Biochemist: The target is a protein adenylyltransferase from Methanospirillum, possibly just one domain of it.

Target sequence: MKQENLPKLNKKVISHLSTIQKACTRHRVEKLAVFGSVLTEKGNPGDIDILVTFHDMDPVQYMHEYFGLESALEKIFNLPIDLVEENAIRNPVFREIIAESSIIVYAST

Starting antibody Fv: VH: EVQLVESGGGLVQPGGSLRLSCAASGFTIGDYFMNWVRQAPGKGLEWVSYIMRGQGGAYYADSVKGRFTISRDNAKNSLYLQMNSLRAEDTAVYYCARFDSIQYEGYPYALFTYWGQGTLVTVSS VL: DIVMTQSPLSLPVTPGEPASISCRSSQSLLNPDGLSYLDWYLQKPGQSPQLLIYLASNRASGVPDRFSGSGSGTDFTLKISRVEAEDVGVYYCMQHSSTFTFGQGTRLEIK

In silico complex, binder last:
């Protein structure tokens, strides 16, 4: 959605954008953003840091979609995924850092 | 060897509060979804709550939502359940349990594989 | 909410004989992947629950092959081909297609 953010994304994210968005649709994701080292073109991260918001679900459906999305993204990137739910962040310093630095890659309408 | 040891159970009056602990050994508690499951005397099992691994959130059964809070202290490798506004129907043995994710035909599937011995909470006037 | 109903609630069995436990759900447990999200647990006397069967029919690690599970959708069965003394306890089915719901349990006893 935001054109100014696309040049800042790692090429691995950009090259898989369509597949990432399909995984988000399948796993009931409302919004997905990347943060951390994947935000640099020169970054070669040991994992991919993902900020996610899911649509409302019961706790078991949420658990299944969490593991399903994590597994799908691990297959896409061939790297470990650090999947963080935005609404569950308790550390206010961490929340502020992520809010300032994350780039949205998927949002449902 | 994975071990989970619950403590903190006891007798409490209706409306009271109690904090349960679960000490984990043989694994890092922050790497797993951790759960509380309870069993009323002479009754079956009821899931209470889980907390996600890492910096993830917490989820609750409708019967305890708003009254119970699950939390984790990674430095002590321990899980907690803060129980407020306790009711007689909260009387149960409370188990700490770990989810393990397995791969079934390429898909992840979560299972309750490790359980503690339980701690008894009695809510009575 | 999904209701899980087990039968029988009490199951006396002579050692060496087969046993069969039924579990029914009020709604289909089939998920879009075609799998039924139903697991079986055993709680031996004085112990915490232990996993026996996952996804209706798969034995958990270390579970003897005399235990088998079957069924799909709404009707599920746990069978023990030859009951041994160590098999006594309460057997629970548990669904996790929507929330976590355990059956009320089946108490298996020798004799």
């Amino acid at each position: 959605m935001k054109q100014e953010n696309l040049p800042k994304l790692n090429k691995k994210v950009i090259s898989h954008l369509s597949t990432i968005q399909k995984a988000c649709t399948r796993h009931r994701v409302e919004k997905l953003a990347v943060f951390g080292s994947v935000l640099t073109e020169k970054g070669n991260p040991g994992d991919i840091d993902i900020l996610v918001t899911f649509h409302d679900m019961d706790p078991v459906q949420y658990m299944h979609e969490y593991f399903g999305l994590e597994s799908a993204l691990e297959k896409i990137f061939n790297l470990p995924i650090d999947l963080v739910e935005e609404n569950a962040i308790r550390n206010p310093v961490f929340r502020e850092i992520i809010a300032e630095s994350s780039i949205i890659v998927y949002a449902s309408t | 060897e994975v071990q989970l040891v619950e403590s903190g159970g006891g007798l409490v009056q209706p409306g009271g509060s109690l904090r349960l602990s679960c000490a984990a050994s043989g694994f890092t508690i922050g790497d797993y979804f951790m759960n509380w499951v309870r069993q009323a005397p002479g009754k079956g099992l009821e899931w209470v709550s889980y907390i996600m691994r890492g910096q993830g959130g917490a989820y609750y059964a409708d019967s305890v939502k708003g009254r119970f809070t699950i939390s984790r202290d990674n430095a002590k490798n321990s899980l907690y359940l803060q129980m407020n506004s306790l009711r007689a129907e909260d009387t149960a043995v409370y188990y700490c349990a770990r989810f393990d994710s397995i791969q079934y035909e390429g898909y992840p599937y979560a299972l309750f594989t490790y359980w503690g011995q339980g701690t008894l909470v009695t809510v009575s006037s | 909410d999904i209701v899980m109903t087990q039968s029988p609630l009490s199951l006396p069995v002579t050692p060496g004989e087969p046993a069969s436990i039924s579990c029914r759900s009020s709604q289909s447990l089939l998920n879009p992947d075609g799998l039924s999200y139903l697991d079986w647990y055993l709680q031996k006397p004085g112990q915490s629950p232990q996993l026996l069967i996952y996804l209706a029919s798969n034995r958990a690690s270390g579970v003897p092959d005399r235990f088998s599970g079957s069924g799909s959708g709404t009707d599920f069965t746990l069978k023990i081909s030859r009951v041994e003394a160590e098999d006594v306890g309460v057997y629970y089915c548990m669904q996790h297609s929507s929330t976590f719901t355990f059956g009320q349990g089946t108490r298996l006893e020798i004799k």

Where is the site?

Structural biologist: Mainly on the target's helical stretch from P59 to E74, plus D58 and residues 83 to 89. Numbering is sequential along each chain. All structures and binding outcomes here are model predictions, untested by any assay.

Biochemist: What comes of heavy-chain Y50M, R53L, Y59K and G106V together?

Structural biologist: Y50 lies against target P59 and M63, hydrogen-bonding to P59's backbone. Y59 contacts target P59, Y62 and E85, R53 pairs with target E70, and G106's backbone bonds to target K75. The variant is a far poorer predicted binder, with no reliable placement. Four simultaneous replacements obscure the cause.

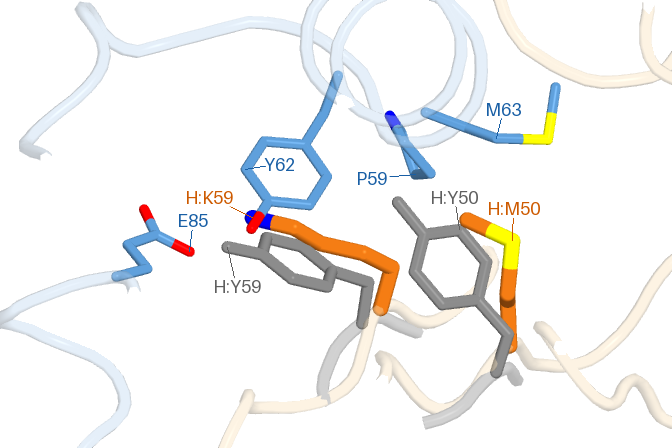
Heavy-chain Y59K and Y50M by target P59, Y62, M63 and E85, with old side chains gray, new ones orange and target residues blue. Here and below, any dashes link polar atoms that lie close in one sampled model; only those that persist from model to model count as bonds in the text.

Biochemist: And heavy-chain Y50Q and R53I with light-chain T99W and F100M?

Structural biologist: In the light chain, T99's backbone bonds to target D58, and F100 covers target V60 and M63. The modelled interface deteriorates. W99 adds packing, but Q50 only grazes the target, I53 cannot pair with E70, and M100 misses M63. Losing two rings around M63 may contribute.

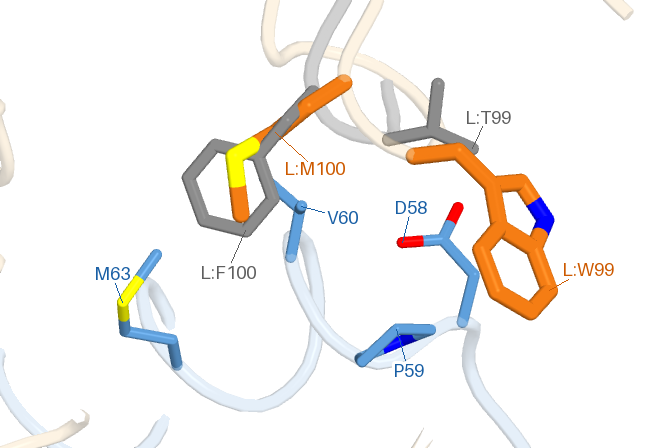
Light-chain T99W and F100M by target D58, P59, V60 and M63.

Biochemist: What about just heavy-chain Y50S and Y59L?

Structural biologist: Both tyrosines rest on target P59 and make hydrogen bonds. The pair of replacements is predicted to be strongly deleterious, leaving the docking uncertain. Aromatic rings stack well on proline, so at least one probably anchors the antibody.

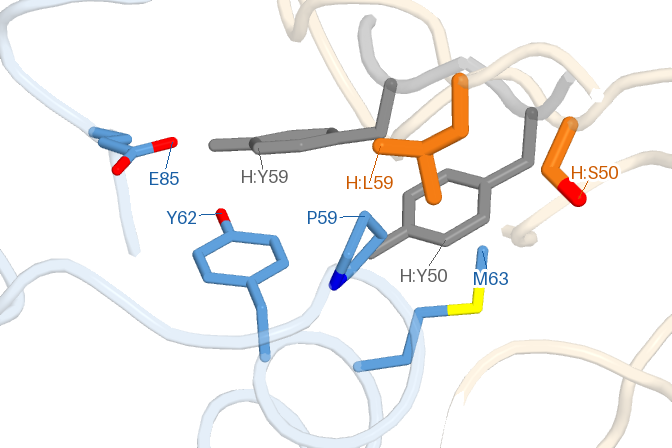
Heavy-chain Y59L and Y50S by target P59, Y62, M63 and E85.

Biochemist: Heavy-chain S101K, in CDR-H3?

Structural biologist: S101 touches target F67. The replacement is predicted to be neutral, so the starting design stays. Lysine keeps that contact and adds a salt bridge to target E70, perhaps worth little because heavy-chain R53 already pairs there.

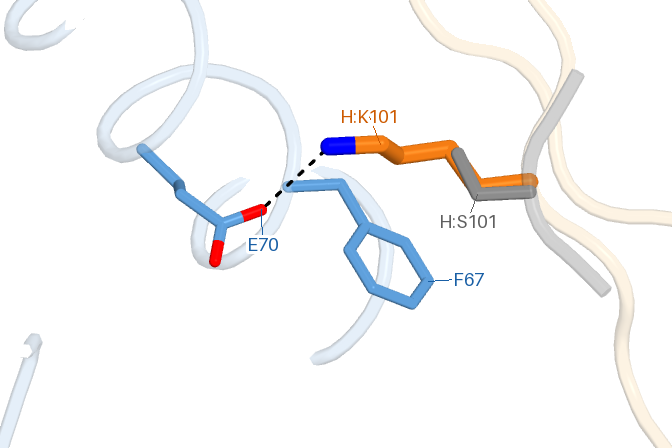
Heavy-chain S101K by target F67 and E70.

Biochemist: Heavy-chain R53K with light-chain L35F?

Structural biologist: R53 bridges to target E70, while L35 has no persistent target contact. This variant is a better predicted binder and becomes the incumbent. K53 keeps the bridge and also lies against target Y66. Heavy-chain Y50 and Q103 gain hydrogen bonds to target M63's backbone and S71, respectively, while light-chain T99 loses its bond. F35 makes no lasting contact either, but an indirect effect remains possible.

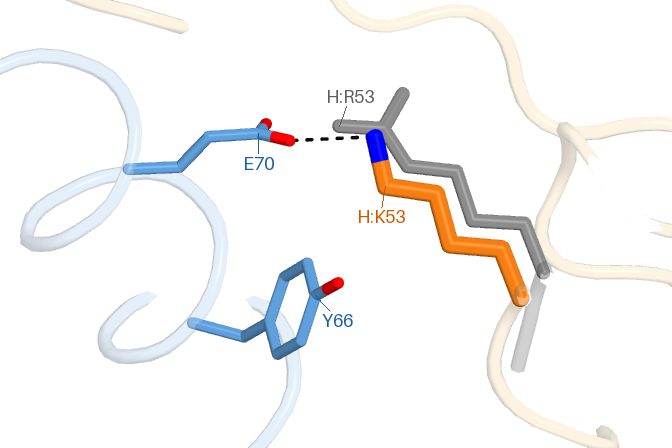
Heavy-chain R53K by target Y66 and E70.

Biochemist: How do heavy-chain F33M and Y50L fare?

Structural biologist: F33 nestles among target M63, Y66 and F67, and Y50 now bonds to two target backbone positions. The combination is computed to be highly unfavorable, and no convincing complex emerges. Both new residues are hydrophobic, so ring shape or the tyrosine hydroxyl may be what is missing.

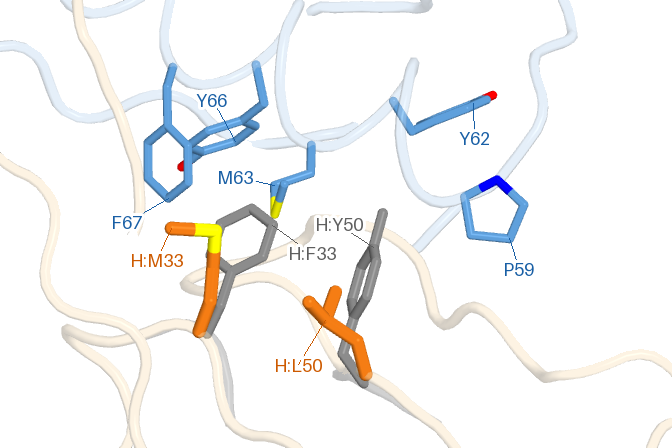
Heavy-chain Y50L and F33M, laid onto the incumbent's pose, by target P59, Y62, M63, Y66 and F67.

Biochemist: Heavy-chain Y50R with light-chain S98L?

Structural biologist: Y50 sits on target P59 and M63, whereas S98 only brushes target D58 and V60. The modelled interface deteriorates sharply, with no dependable pose. A charge probably suits that nonpolar patch badly, though the leucine may share responsibility.

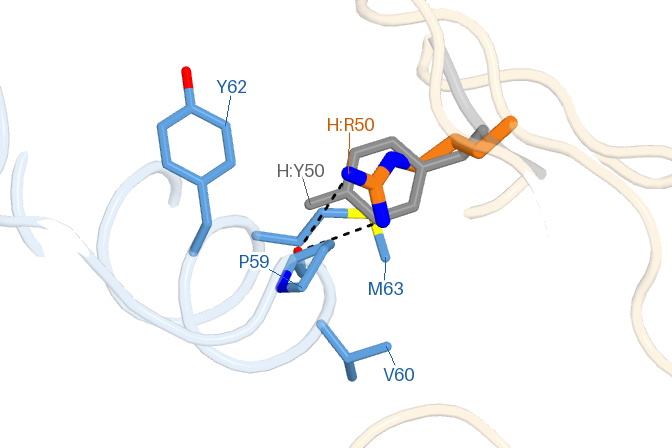
Heavy-chain Y50R by target P59, V60, Y62 and M63.

Biochemist: Heavy-chain G57D, F99L and S101P with light-chain S98G?

Structural biologist: G57 skims target E85 and A88, F99 contacts target M63, S101 meets target F67, and S98 is marginal. This is a much poorer predicted binder, whose position is unresolved. Aspartate might repel E85, or proline might distort CDR-H3.

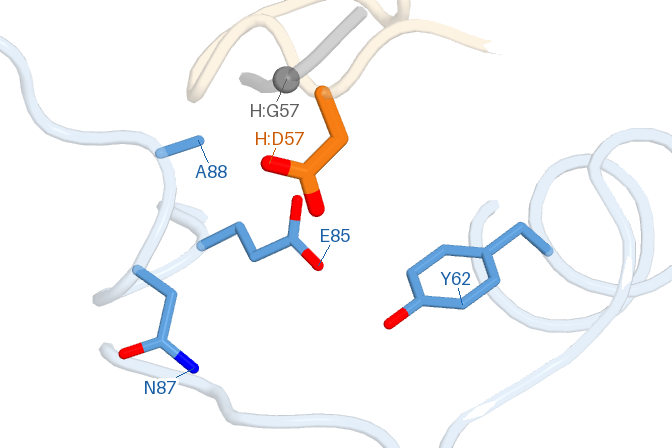
Heavy-chain G57D, laid onto the incumbent's pose, by target Y62, E85, N87 and A88.

Biochemist: Heavy-chain Q55I alone?

Structural biologist: Q55, in CDR-H2, leans on target F94. The modelled interface improves, and I55 is carried forward. It settles against target V84, A88 and I89, with a backbone-to-backbone hydrogen bond to E85. A branched hydrocarbon probably fits that hydrophobic patch better than a polar amide.

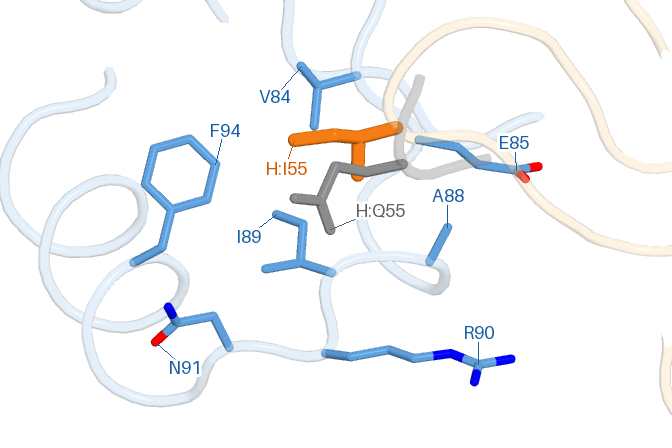
Heavy-chain Q55I by target V84, E85, A88, I89 and F94.

Biochemist: Light-chain H96Y?

Structural biologist: H96 touches target V60 and has a backbone hydrogen bond to target H64. The replacement is computed to be unfavorable. Tyrosine contacts both but loses the bond, and heavy-chain G106 and P108 let go of target K75 and S71, respectively. The larger ring may fit awkwardly beside H64.

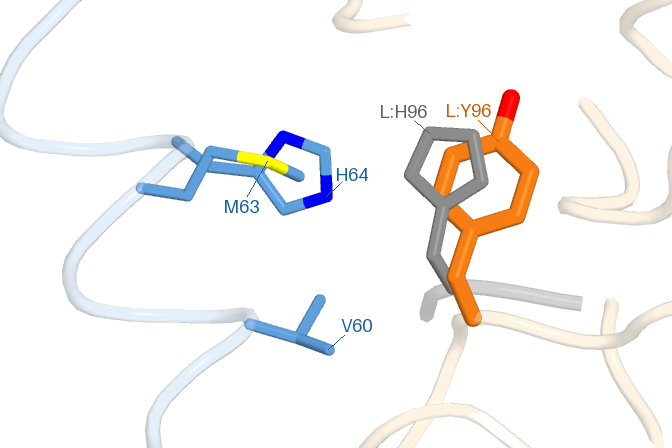
Light-chain H96Y by target V60, M63 and H64.

Biochemist: Heavy-chain F99I, S101K and A110G with light-chain H96Q?

Structural biologist: On the target, F99 meets M63, S101 meets F67, A110 meets both, and H96 contacts V60 and H64. The set is predicted to be beneficial, giving a new incumbent. I99 spans M63 and F67, while G110 largely withdraws. K101 now bridges to E70 and E74 and bonds to S71, and Q96 hydrogen-bonds to H64.

The same G106 and P108 contacts vanish as with H96Y, so their loss seems tolerable. S101K was neutral alone and may need its new neighbours, but no single replacement can take the credit.

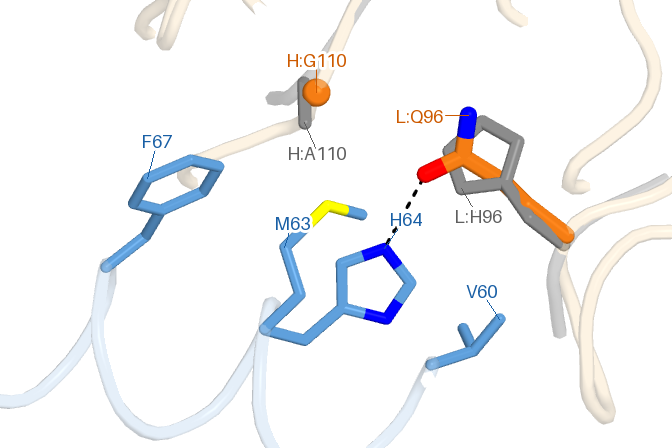
Light-chain H96Q and heavy-chain A110G by target V60, M63, H64 and F67.

Biochemist: Heavy-chain F33L?

Structural biologist: F33 touches target M63, Y66 and F67. The modelled interface is about as good as before, and the incumbent stays. Leucine keeps M63 and F67, which apparently suffices. Heavy-chain Y50 shifts its packing from target M63 to Y62, and heavy-chain Y59 loses its bond to target E85.

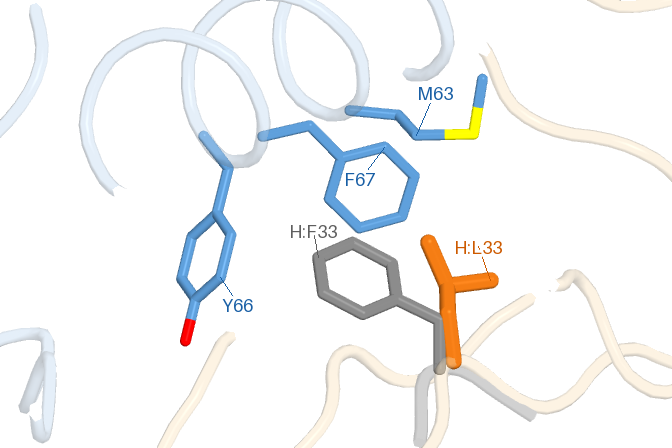
Heavy-chain F33L by target M63, Y66 and F67.

Biochemist: Heavy-chain G57P?

Structural biologist: In the incumbent, G57's backbone hydrogen-bonds to target E85. This variant is a poorer predicted binder. Proline presses against target Y62 and E85, but that bond disappears, as does heavy-chain Y59's. Proline has no backbone NH and restricts the loop, which probably explains the cost.

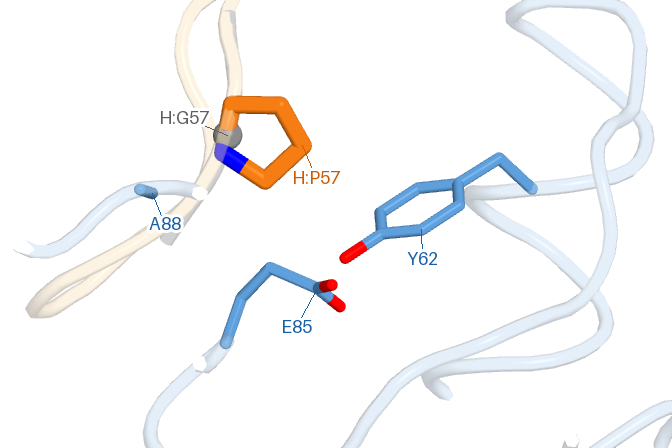
Heavy-chain G57P by target Y62, E85 and A88.

Biochemist: Heavy-chain Y50Q, G56S, Y59I and Y109R?

Structural biologist: Y50 and Y59 flank target P59, G56 grazes target E85 and A88, and Y109 grazes target H64 and F67. The combination is predicted to be severely deleterious. Q50 hardly reaches M63, I59 retains only P59, and S56 and R109 offer little. Heavy-chain W47 and I55 also lose contacts. Removing both tyrosines is the likeliest cause.

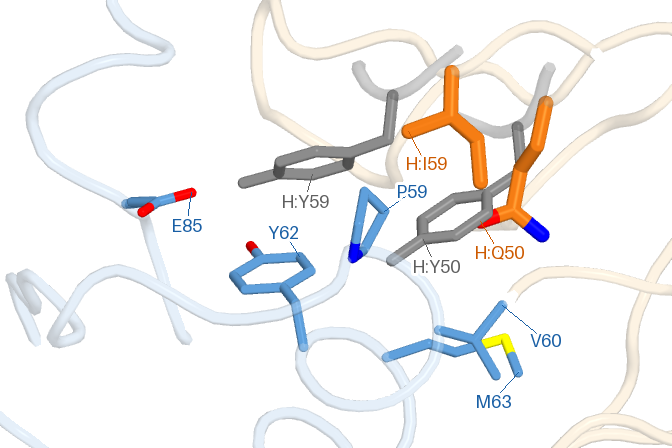
Heavy-chain Y59I and Y50Q by target P59, V60, Y62, M63 and E85.

Biochemist: Which design comes out best?

Structural biologist: The one with heavy-chain R53K, Q55I, F99I, S101K and A110G and light-chain L35F and H96Q. It is a far better predicted binder than the start, with a confidently modelled interface.

Final sequence: VH: EVQLVESGGGLVQPGGSLRLSCAASGFTIGDYFMNWVRQAPGKGLEWVSYIMKGIGGAYYADSVKGRFTISRDNAKNSLYLQMNSLRAEDTAVYYCARIDKIQYEGYPYGLFTYWGQGTLVTVSS VL: DIVMTQSPLSLPVTPGEPASISCRSSQSLLNPDGFSYLDWYLQKPGQSPQLLIYLASNRASGVPDRFSGSGSGTDFTLKISRVEAEDVGVYYCMQQSSTFTFGQGTRLEIK

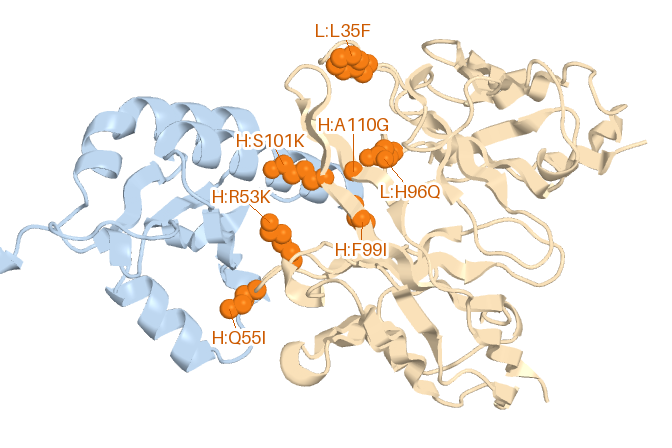
The final complex, target pale blue and binder pale orange, with side chains that differ from the start as orange spheres.

Biochemist: So what does this target want?

Structural biologist: The predictions favor tyrosines at heavy-chain 50 and 59, covering target P59 and supplying hydrogen bonds. Target M63 and F67 suit hydrophobic partners: phenylalanine or leucine at heavy-chain 33 and isoleucine at 99, with light-chain F100 over V60 and M63. Isoleucine at heavy-chain 55, against target V84, A88 and I89, is the clearest individual gain.

Within combinations, the predictions also favor lysines at heavy-chain 53 and 101 by the target's acidic E70 and E74, and glutamine at light-chain 96 by target H64. They argue against tyrosine there, against proline in place of heavy-chain G57, and against replacing heavy-chain Y50, although that was only ever changed alongside other residues.